Engineer: The site on this bacterial Nudix hydrolase domain-containing protein poses a mixed chemical problem: a strand edge offers backbone hydrogen bonds, while hydrophobic and charged side chains lie close together around it. A 68-residue minibinder has to accommodate all three.

The target sequence is: MTASATARRIRRAARILLFDTDDRLLLFRFTPEGRSPFWATPGGECDPGEDWADAARRELLEETGIVADPGPVIAARGNDFVTFDGEPVTADERYFRIRVSAAAIDTSGHTELERRLMCEHRWFDRAELAAWPERIFPPELLDLLDRDGASGEPSA

The starting binder is: PIRVSFLLIPKKEGGSELEITVEDEDGKKLAAGAELDDVTVDVPVEEIEKKAEEVVKEALEKGEYILL

Predicted complex (target, then binder):
């Protein structure tokens, strides 16, 4: 039983590259207890039975108050999977690009816990991201933004 | 345990570009990559992982990687 016993867990998450009309990208700052703060794209784990596009739509609405069609997946990211001698946990993240014409963020739907843990948001330009001193998730964000599939060009 | 991270992005001309970071049991990290003509970002994660394993194996055999 021990040779191949562990079934692999898949954590599906949708993440959103959300741009304003000036090509700034929205990130939220997280301040978990006992860990360094970090900034991350909007998004979160898919609910059971939810596909990635539905999760993107739901998470965007919950976190920003914005209703938008997420469009096609524009990148896939995985991390932290281990081979046979450990617990195999894999993040299966799919990225969407959404452009909005107004940068207003409605955080009134956040719970008190969310307000404590995700207390700050900011629209970043590219130069700010490249020089930012706190961690940004995903770690490949700049590579993702610089590639043709996620360059910030308006999607069809 | 060996940890692998990947990023798969579609190319304008079709197919996808795959970036991989691997951390071995000793904490050493390497980066490798490949262009995949027949893989899209819509494929199941298991398919991406199989390709990532193949890319890493070939990179190690040929010395075509970057130590981080």
């Amino acid at each position: 039983m021990t040779a191949s016993a562990t079934a692999r867990r898949i954590r599906r998450a949708a993440r959103i590259l959300l741009f304003d009309t000036d090509d700034r990208l929205l990130l939220f700052r997280f301040t978990p207890e006992g860990r360094s703060p970090f900034w991350a794209t909007p998004g979160g784990e898919c609910d059971p039975g939810e596909d990635w596009a539905d999760a993107a739509r739901r998470e965007l609405l919950e976190e920003t108050g914005i209703v938008a069609d997420p469009g096609p997946v524009i990148a896939a990211r995985g991390n932290d999977f281990v081979t046979f001698d450990g617990e195999p946990v894999t993040a299966d993240e799919r990225y969407f690009r959404i452009r909005v014409s107004a940068a207003a963020i409605d955080t009134s739907g956040h719970t008190e816990l969310e307000r404590r843990l995700m207390c700050e948001h900011r629209w970043f330009d590219r130069a700010e991201l490249a020089a930012w001193p706190e961690r940004i998730f995903p770690p490949e964000l700049l590579d993702l933004l610089d590639r043709d599939g996620a360059s910030g060009e308006p999607s069809a | 345990p060996i940890r692998v991270s990947f990023l798969l992005i579609p190319k304008k001309e079709g197919g996808s570009e795959l970036e991989i970071t691997v951390e071995d049991e000793d904490g050493k990290k390497l980066a490798a990559g490949a262009e995949l003509d027949d893989v899209t970002v819509d494929v199941p994660v298991e398919e991406i992982e199989k390709k990532a394993e193949e890319v890493v194996k070939e990179a190690l055999e040929k010395g075509e990687y970057i130590l981080l």

Analyst: The structures and outcomes here are all computed predictions, with no experimental test behind them. The binder's first strand pairs with target A76, G78 and D80. Its second strand faces target R147, and a loop and a helix meet neighbouring parts of the surface. Each candidate is compared with the parent sequence, meaning the best design up to that point.

Engineer: Where does I9T/E49M stand relative to the starting sequence in binding the target?

Analyst: Ahead, as predicted, and it becomes the parent sequence. On the binder's first strand, I9 rests against target L144 and R147; T9 gives up L144 but adds a hydrogen bond to R147. In the binder's helix, E49M trades a salt bridge with target R8 and a hydrogen bond to T90 for packing against target N79 and D80. Either substitution could account for the gain.

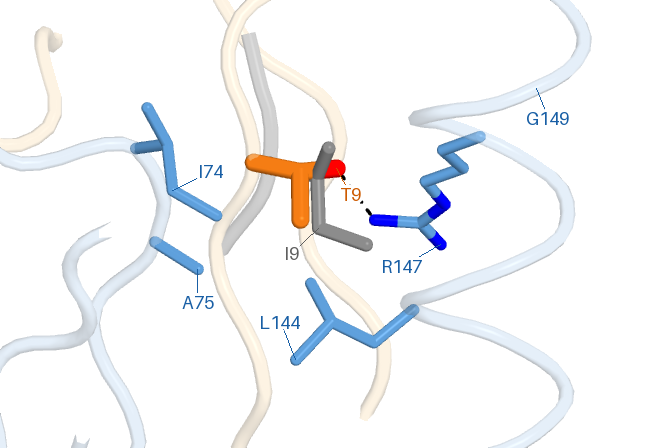
Binder I9T is shown near target L144 and R147, with the old side chain gray, the new one orange and target residues blue. These views use one predicted model apiece and draw its polar contacts as dashes; a bond that most other predictions lack is treated as absent in the text.

Engineer: With S5F/L8W, is binding tightened or loosened?

Analyst: Greatly loosened, by the look of the prediction. Binder S5 grazes target G78, N79 and E140, while binder L8 pairs its backbone with target A76. The candidate has no reliable placement. Two bulky rings may disrupt strand pairing, but their effects cannot be separated.

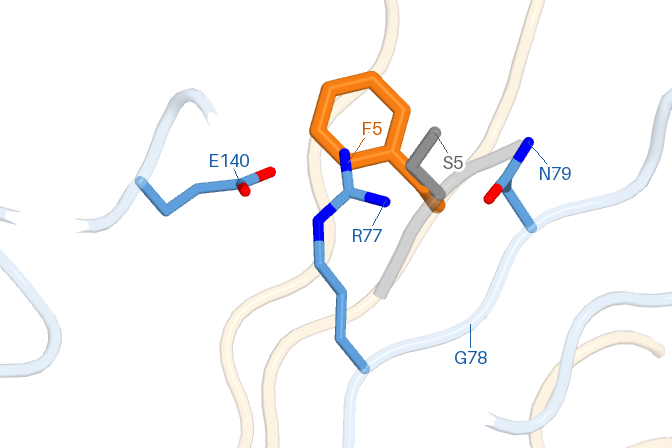
Binder S5F is shown with target R77, G78, N79 and E140.

Engineer: Is binding gained or reduced with V41I/E46I?

Analyst: Predicted binding is sharply reduced. In the binder's loop, V41 nestles against target V73 and A75, and its backbone hydrogen-bonds to target R94. Binder E46, in the helix, lies against target I10. No dependable complex emerges, so crowding by the larger I41 is only a possibility.

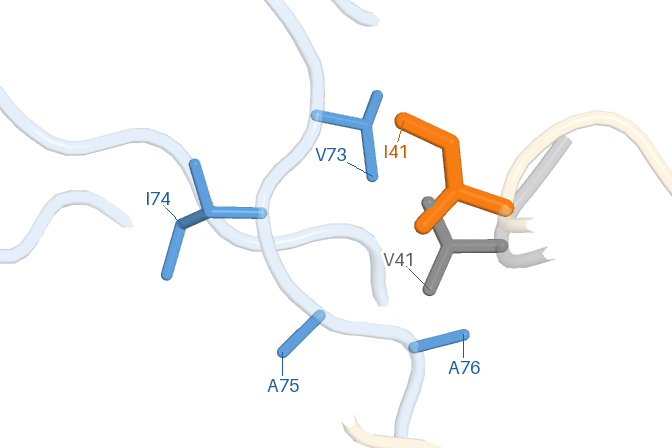
Binder V41I is overlaid on the parent's pose beside target V73, I74, A75 and A76.

Engineer: Categorise F6M: affinity-enhancing, affinity-reducing or affinity-neutral.

Analyst: Affinity-reducing, in the model. Binder F6 lies across target A76, R77 and G78. M6 keeps the backbone bond to G78 but loses A76, and binder M49 shifts its contact from target D80 to G78. Glycine leaves the strand's surface exposed, and a flat ring probably covers it better than a flexible chain.

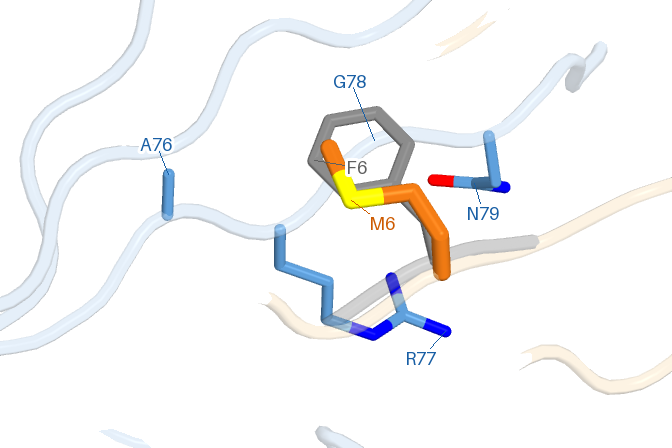
Binder F6M is shown with target A76, R77, G78 and N79.

Engineer: Is the interaction likely to be reinforced by L7D?

Analyst: No, it is predicted to be severely undermined. Binder L7, on the first strand, sits against target E140 and L144, whereas the D7 candidate cannot be placed with confidence. Aspartate likely removes hydrophobic cover from L144 while bringing a negative charge near E140.

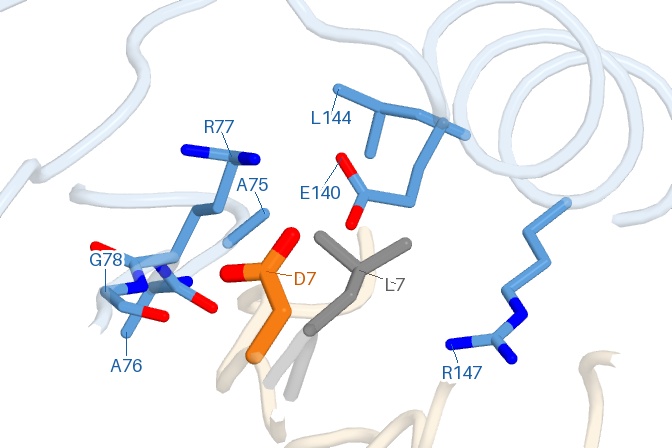
Binder L7D is overlaid on the parent's pose near target R77, E140 and L144.

Engineer: Where does F6M/V41L stand relative to the parent sequence?

Analyst: Behind it in predicted binding. Binder M6 keeps its hold on target G78 but loses the ring's contacts with A76 and R77. Binder L41 retains valine's contacts and adds target I74. F6M is already unfavourable alone, so leucine's own effect is unclear, although it does not rescue the candidate.

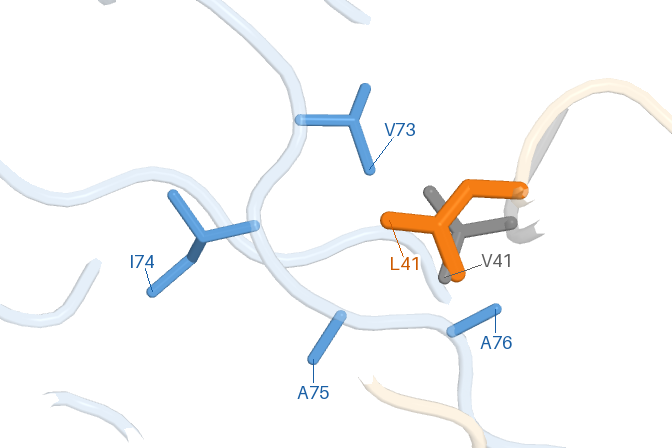
Binder V41L is shown with target V73, I74, A75 and A76.

Engineer: Does S5N tighten or loosen binding?

Analyst: Seemingly neither, in the prediction, so S5 stays. Where serine only brushes the surface, binder N5 packs against target N79 and hydrogen-bonds to it. Binder R3 also reaches N79, but binder M49 loses that contact and binder E46 leaves target I10. The gains and losses may cancel.

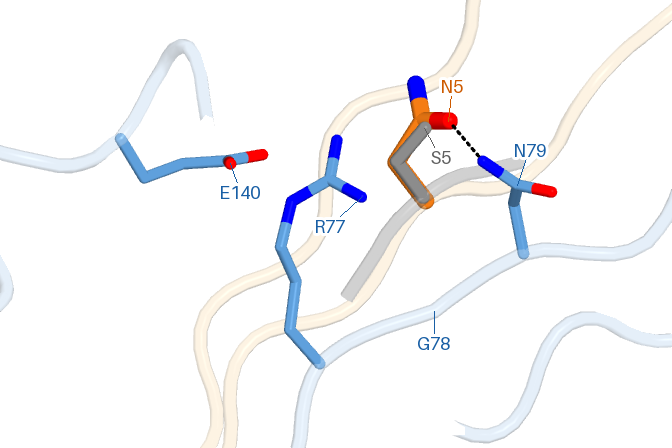
Binder S5N is shown with target G78, N79 and E140.

Engineer: Is binding gained or reduced with F6I/L8F?

Analyst: Heavily reduced, the model suggests. Binder F6 and L8 supply backbone bonds to target G78 and A76, respectively, and the candidate finds no convincing bound arrangement. Removing the ring at position 6 or adding one at position 8 could each disturb that pairing.

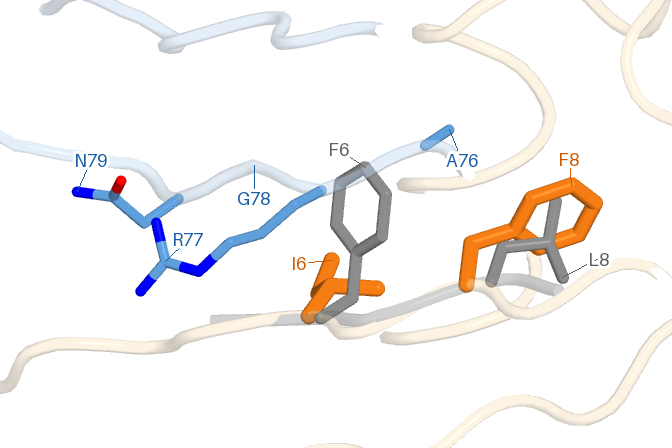
Binder F6I/L8F is overlaid on the parent's pose along target A76, R77, G78 and N79.

Engineer: How would you categorise the effect of L7E/E19N on affinity?

Analyst: As strongly affinity-reducing, by prediction. Binder L7 contacts target E140 and L144. Binder E19, on the second strand, forms a salt bridge with target R147 while lying near the like-charged D143. The new contacts are too uncertain to read, but an acid at position 7 may repeat the problem of L7D, and N19 cannot form a salt bridge.

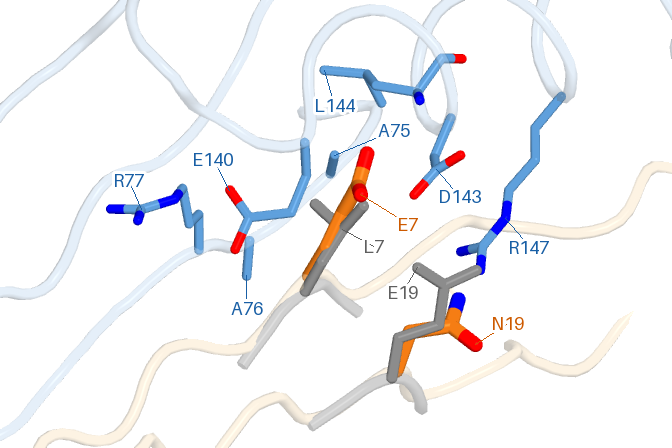
Binder L7E/E19N is overlaid on the parent's pose near target E140, D143, L144 and R147.

Engineer: Is V43S likely to reinforce the interaction?

Analyst: Yes, a large gain is predicted, and S43 joins the parent sequence. This binder loop position makes the same backbone hydrogen bond to target R94 before and after, while binder E46 loses its packing against target I10. The contacts do not explain the gain. A small polar residue may simply suit the loop's shape or exposure better.

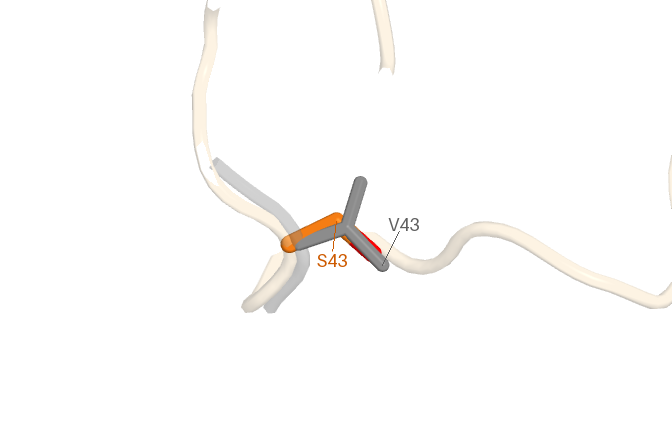
Binder V43S is shown, with no target residue near enough to draw.

Engineer: Where does L7K stand against the parent sequence?

Analyst: Far behind in predicted binding. Binder L7's packing against target E140 and L144 gives way to an unresolved complex. Lysine could in principle pair with E140, yet it fares badly, as aspartate does. That suggests the position needs hydrophobic packing more than a charge of either sign.

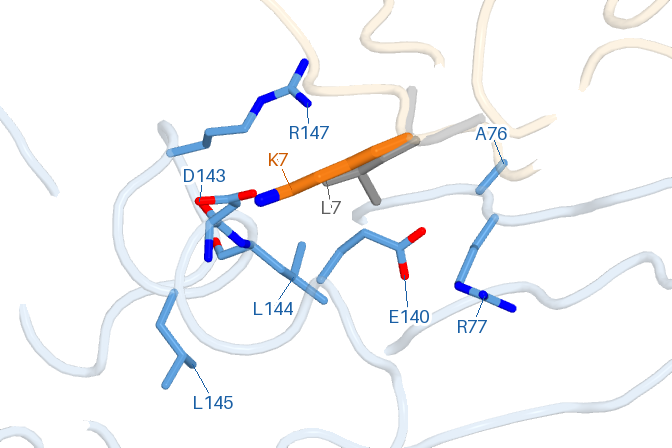
Binder L7K is overlaid on the parent's pose near target E140, D143, L144 and R147.

Engineer: With E17D, is binding tightened or loosened?

Analyst: Neither, by the look of the model, and E17 stays. On the binder's second strand, E17 both leans against target R147 and forms a salt bridge with it. The shorter D17 keeps only the salt bridge, so the extra packing appears to matter little.

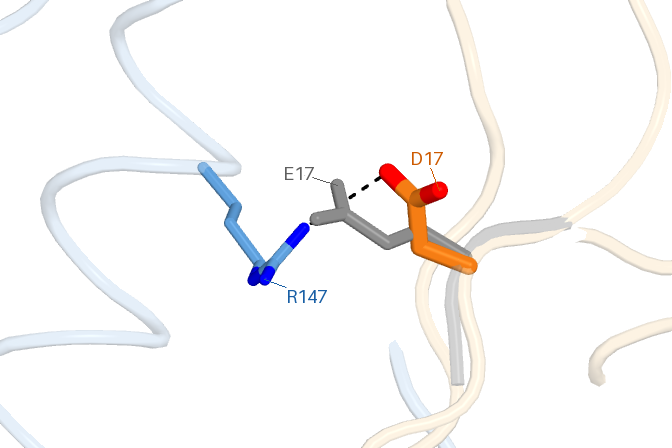
Binder E17D is shown with target R147.

Engineer: Is binding gained or reduced with L30I?

Analyst: Neither; predicted binding is essentially unchanged, and L30 stays. The position is on the binder's third strand, where neither side chain makes lasting contact with the target. The fold presumably accepts either of these similar hydrophobic residues.

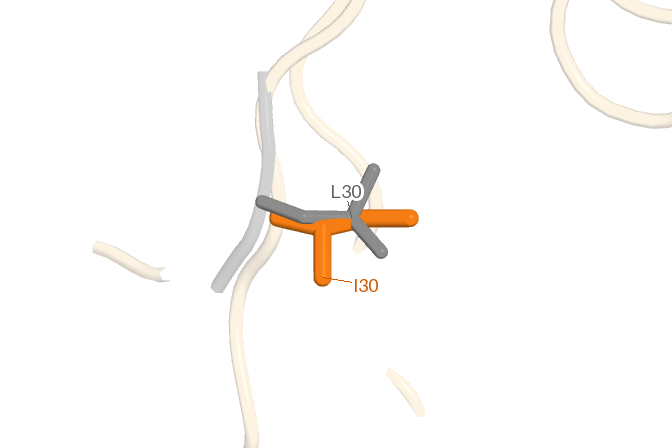
Binder L30I is shown, with no target residue within drawing range.

Engineer: Categorise V41Y/E46F: does it enhance affinity, reduce it or leave it alone?

Analyst: It is computed to reduce affinity substantially. Binder Y41 keeps valine's contacts, adds target I74 and A76, and hydrogen-bonds to the I74 backbone. Binder F46 packs against target R8 and I10, where E46 only skims I10. These added contacts do not explain the loss, though accommodating two large rings may strain the fit.

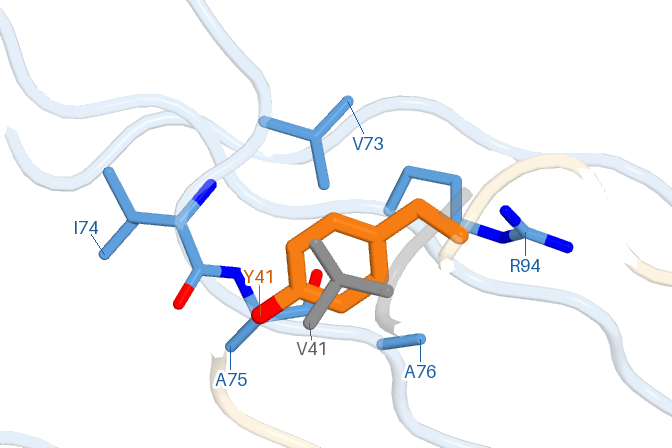
Binder V41Y is shown with target V73, I74, A75, A76 and R94.

Engineer: Is the interaction likely to be reinforced by R3N/E53K?

Analyst: Yes, reinforcement is predicted, and both substitutions enter the parent sequence. In the binder's helix, E53 sits near the like-charged target D80, whereas K53 forms a salt bridge with it. Binder N3 lightly touches target N79 and D80, where R3 has no steady contact. Binder V4 and S5 also gain hydrogen bonds to target N79, and binder E19 gains packing against target D143. Turning repulsion into attraction is a plausible cause, but neither substitution appears alone.

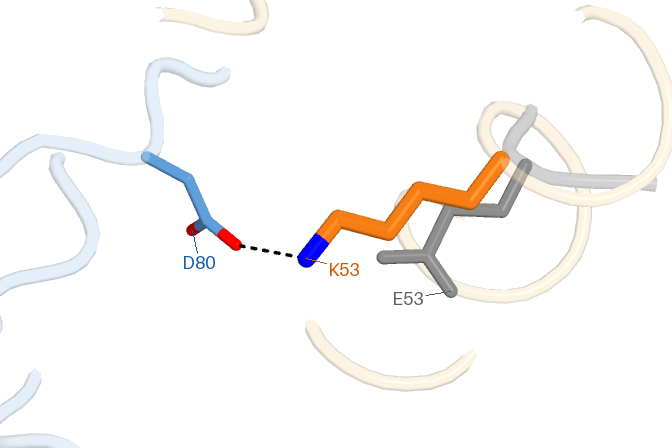
Binder E53K is shown with target D80.

Engineer: Where does L18K/V41I stand relative to the parent sequence?

Analyst: Far behind, according to the prediction. Binder I41 contacts target A76 in place of valine's V73, A75 and R94. On the binder's second strand, K18 just reaches target R147, while L18 has no stable target contact. Binder T9 picks up target A75, but binder V4 and S5 lose their hydrogen bonds to the target strand. Both candidates containing V41I fare badly, which casts suspicion on it without isolating it.

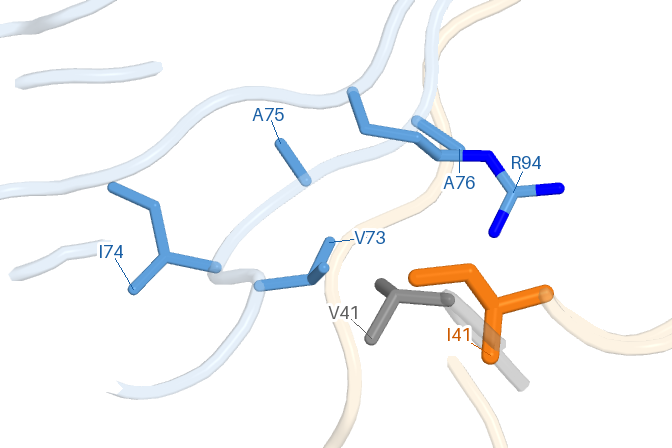
Binder V41I is shown with target V73, A75, A76 and R94.

Engineer: Does I2L/E17K tighten or loosen binding?

Analyst: Seemingly neither, as modelled, so the parent sequence stands. Binder I2 has faint contact with target D80 and F81, which L2 lacks. Binder K17 replaces the salt bridge to target R147 with a nearby like charge, and binder E19 loses its packing against target D143. The salt bridge from position 17 seems dispensable, unless I2L somehow compensates.

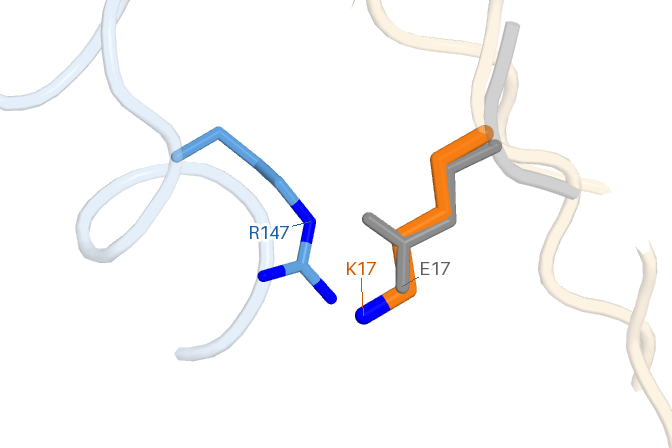
Binder E17K is shown with target R147.

Engineer: Is binding gained or reduced with I2V/K12M?

Analyst: Neither, in the prediction, and the pair is not carried forward. Binder V2 still grazes target D80 but no longer F81. In a binder loop, K12 has no persistent partner, while M12 meets target S151 and G152. These lie near the end of the target chain, where flexibility may make packing worth little.

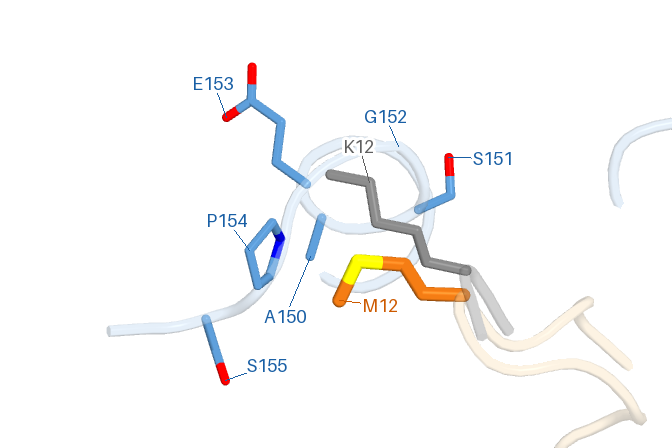
Binder K12M is shown with target A150, S151, G152 and E153.

Engineer: Categorise S5Y/L7N by its effect on affinity.

Analyst: Strongly affinity-reducing, as computed. Binder Y5 packs against target N79 but lacks serine's hydrogen bond. Binder N7 makes only glancing contacts, including with target E140 and L144, where leucine packs. Binder T9 gains target A75, but binder V4 loses its bonds to target N79 and D80, and binder E19 loses its packing against target D143. Bulk at position 5 and polarity at position 7 may both unsettle the strand.

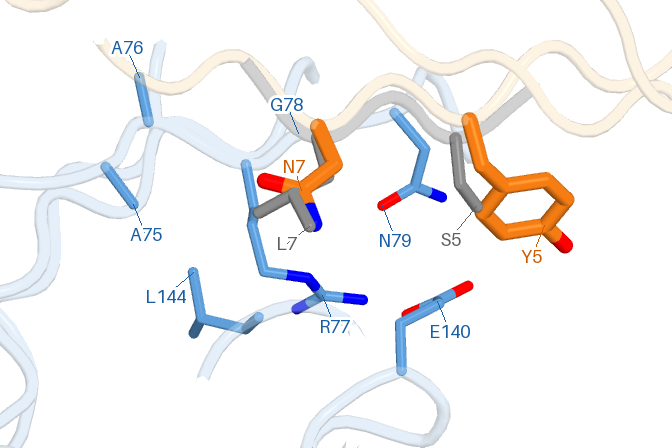
Binder S5Y/L7N is shown with target R77, N79, E140 and L144.

Engineer: Which sequence ranks best overall?

Analyst: The one carrying R3N/I9T/V43S/E49M/E53K, which is predicted to bind far better than the start.

Its sequence is: PINVSFLLTPKKEGGSELEITVEDEDGKKLAAGAELDDVTVDSPVEEIMKKAKEVVKEALEKGEYILL

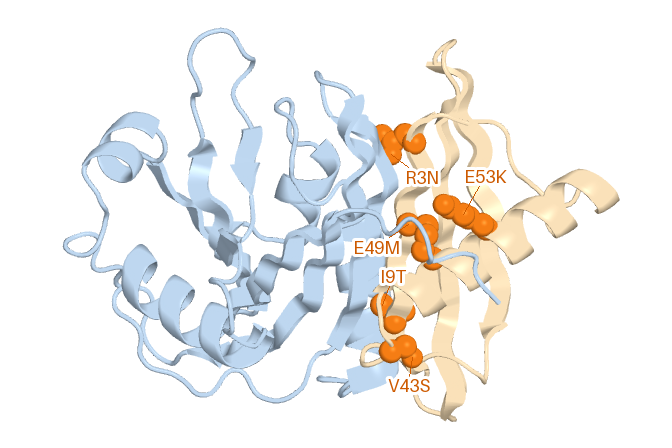
The whole final complex is shown with the target pale blue, the binder pale orange and the side chains that differ from the start as orange spheres.

Engineer: What does this target want from a binder?

Analyst: The predictions favour an intact strand pairing, with binder V4, F6 and L8 bonded through their backbones to target D80, G78 and A76. Along that binder strand, they favour a small polar residue at position 5, an aromatic ring at 6 and a hydrophobic leucine at 7, against target E140 and L144. In the binder's loop, they favour a compact valine at 41 beside target V73 and A75, and serine at 43, with both backbones bonded to target R94.

Around that core, the favoured design sets binder T9 and E19 against target R147, binder V45 against target I10, T90 and D92, and binder M49 and K53 by target D80. The support for binder N3, T9, M49 and K53 comes only from paired substitutions. Binder positions 2, 12, 17 and 30 appear tolerant of the changes considered.

The predictions argue most directly against a charge at binder position 7 and against replacing the ring at 6. With less certainty, because those substitutions come in pairs, they also argue against larger side chains at 8 and 41 and aromatic ones at 5, even where the extra bulk adds contacts.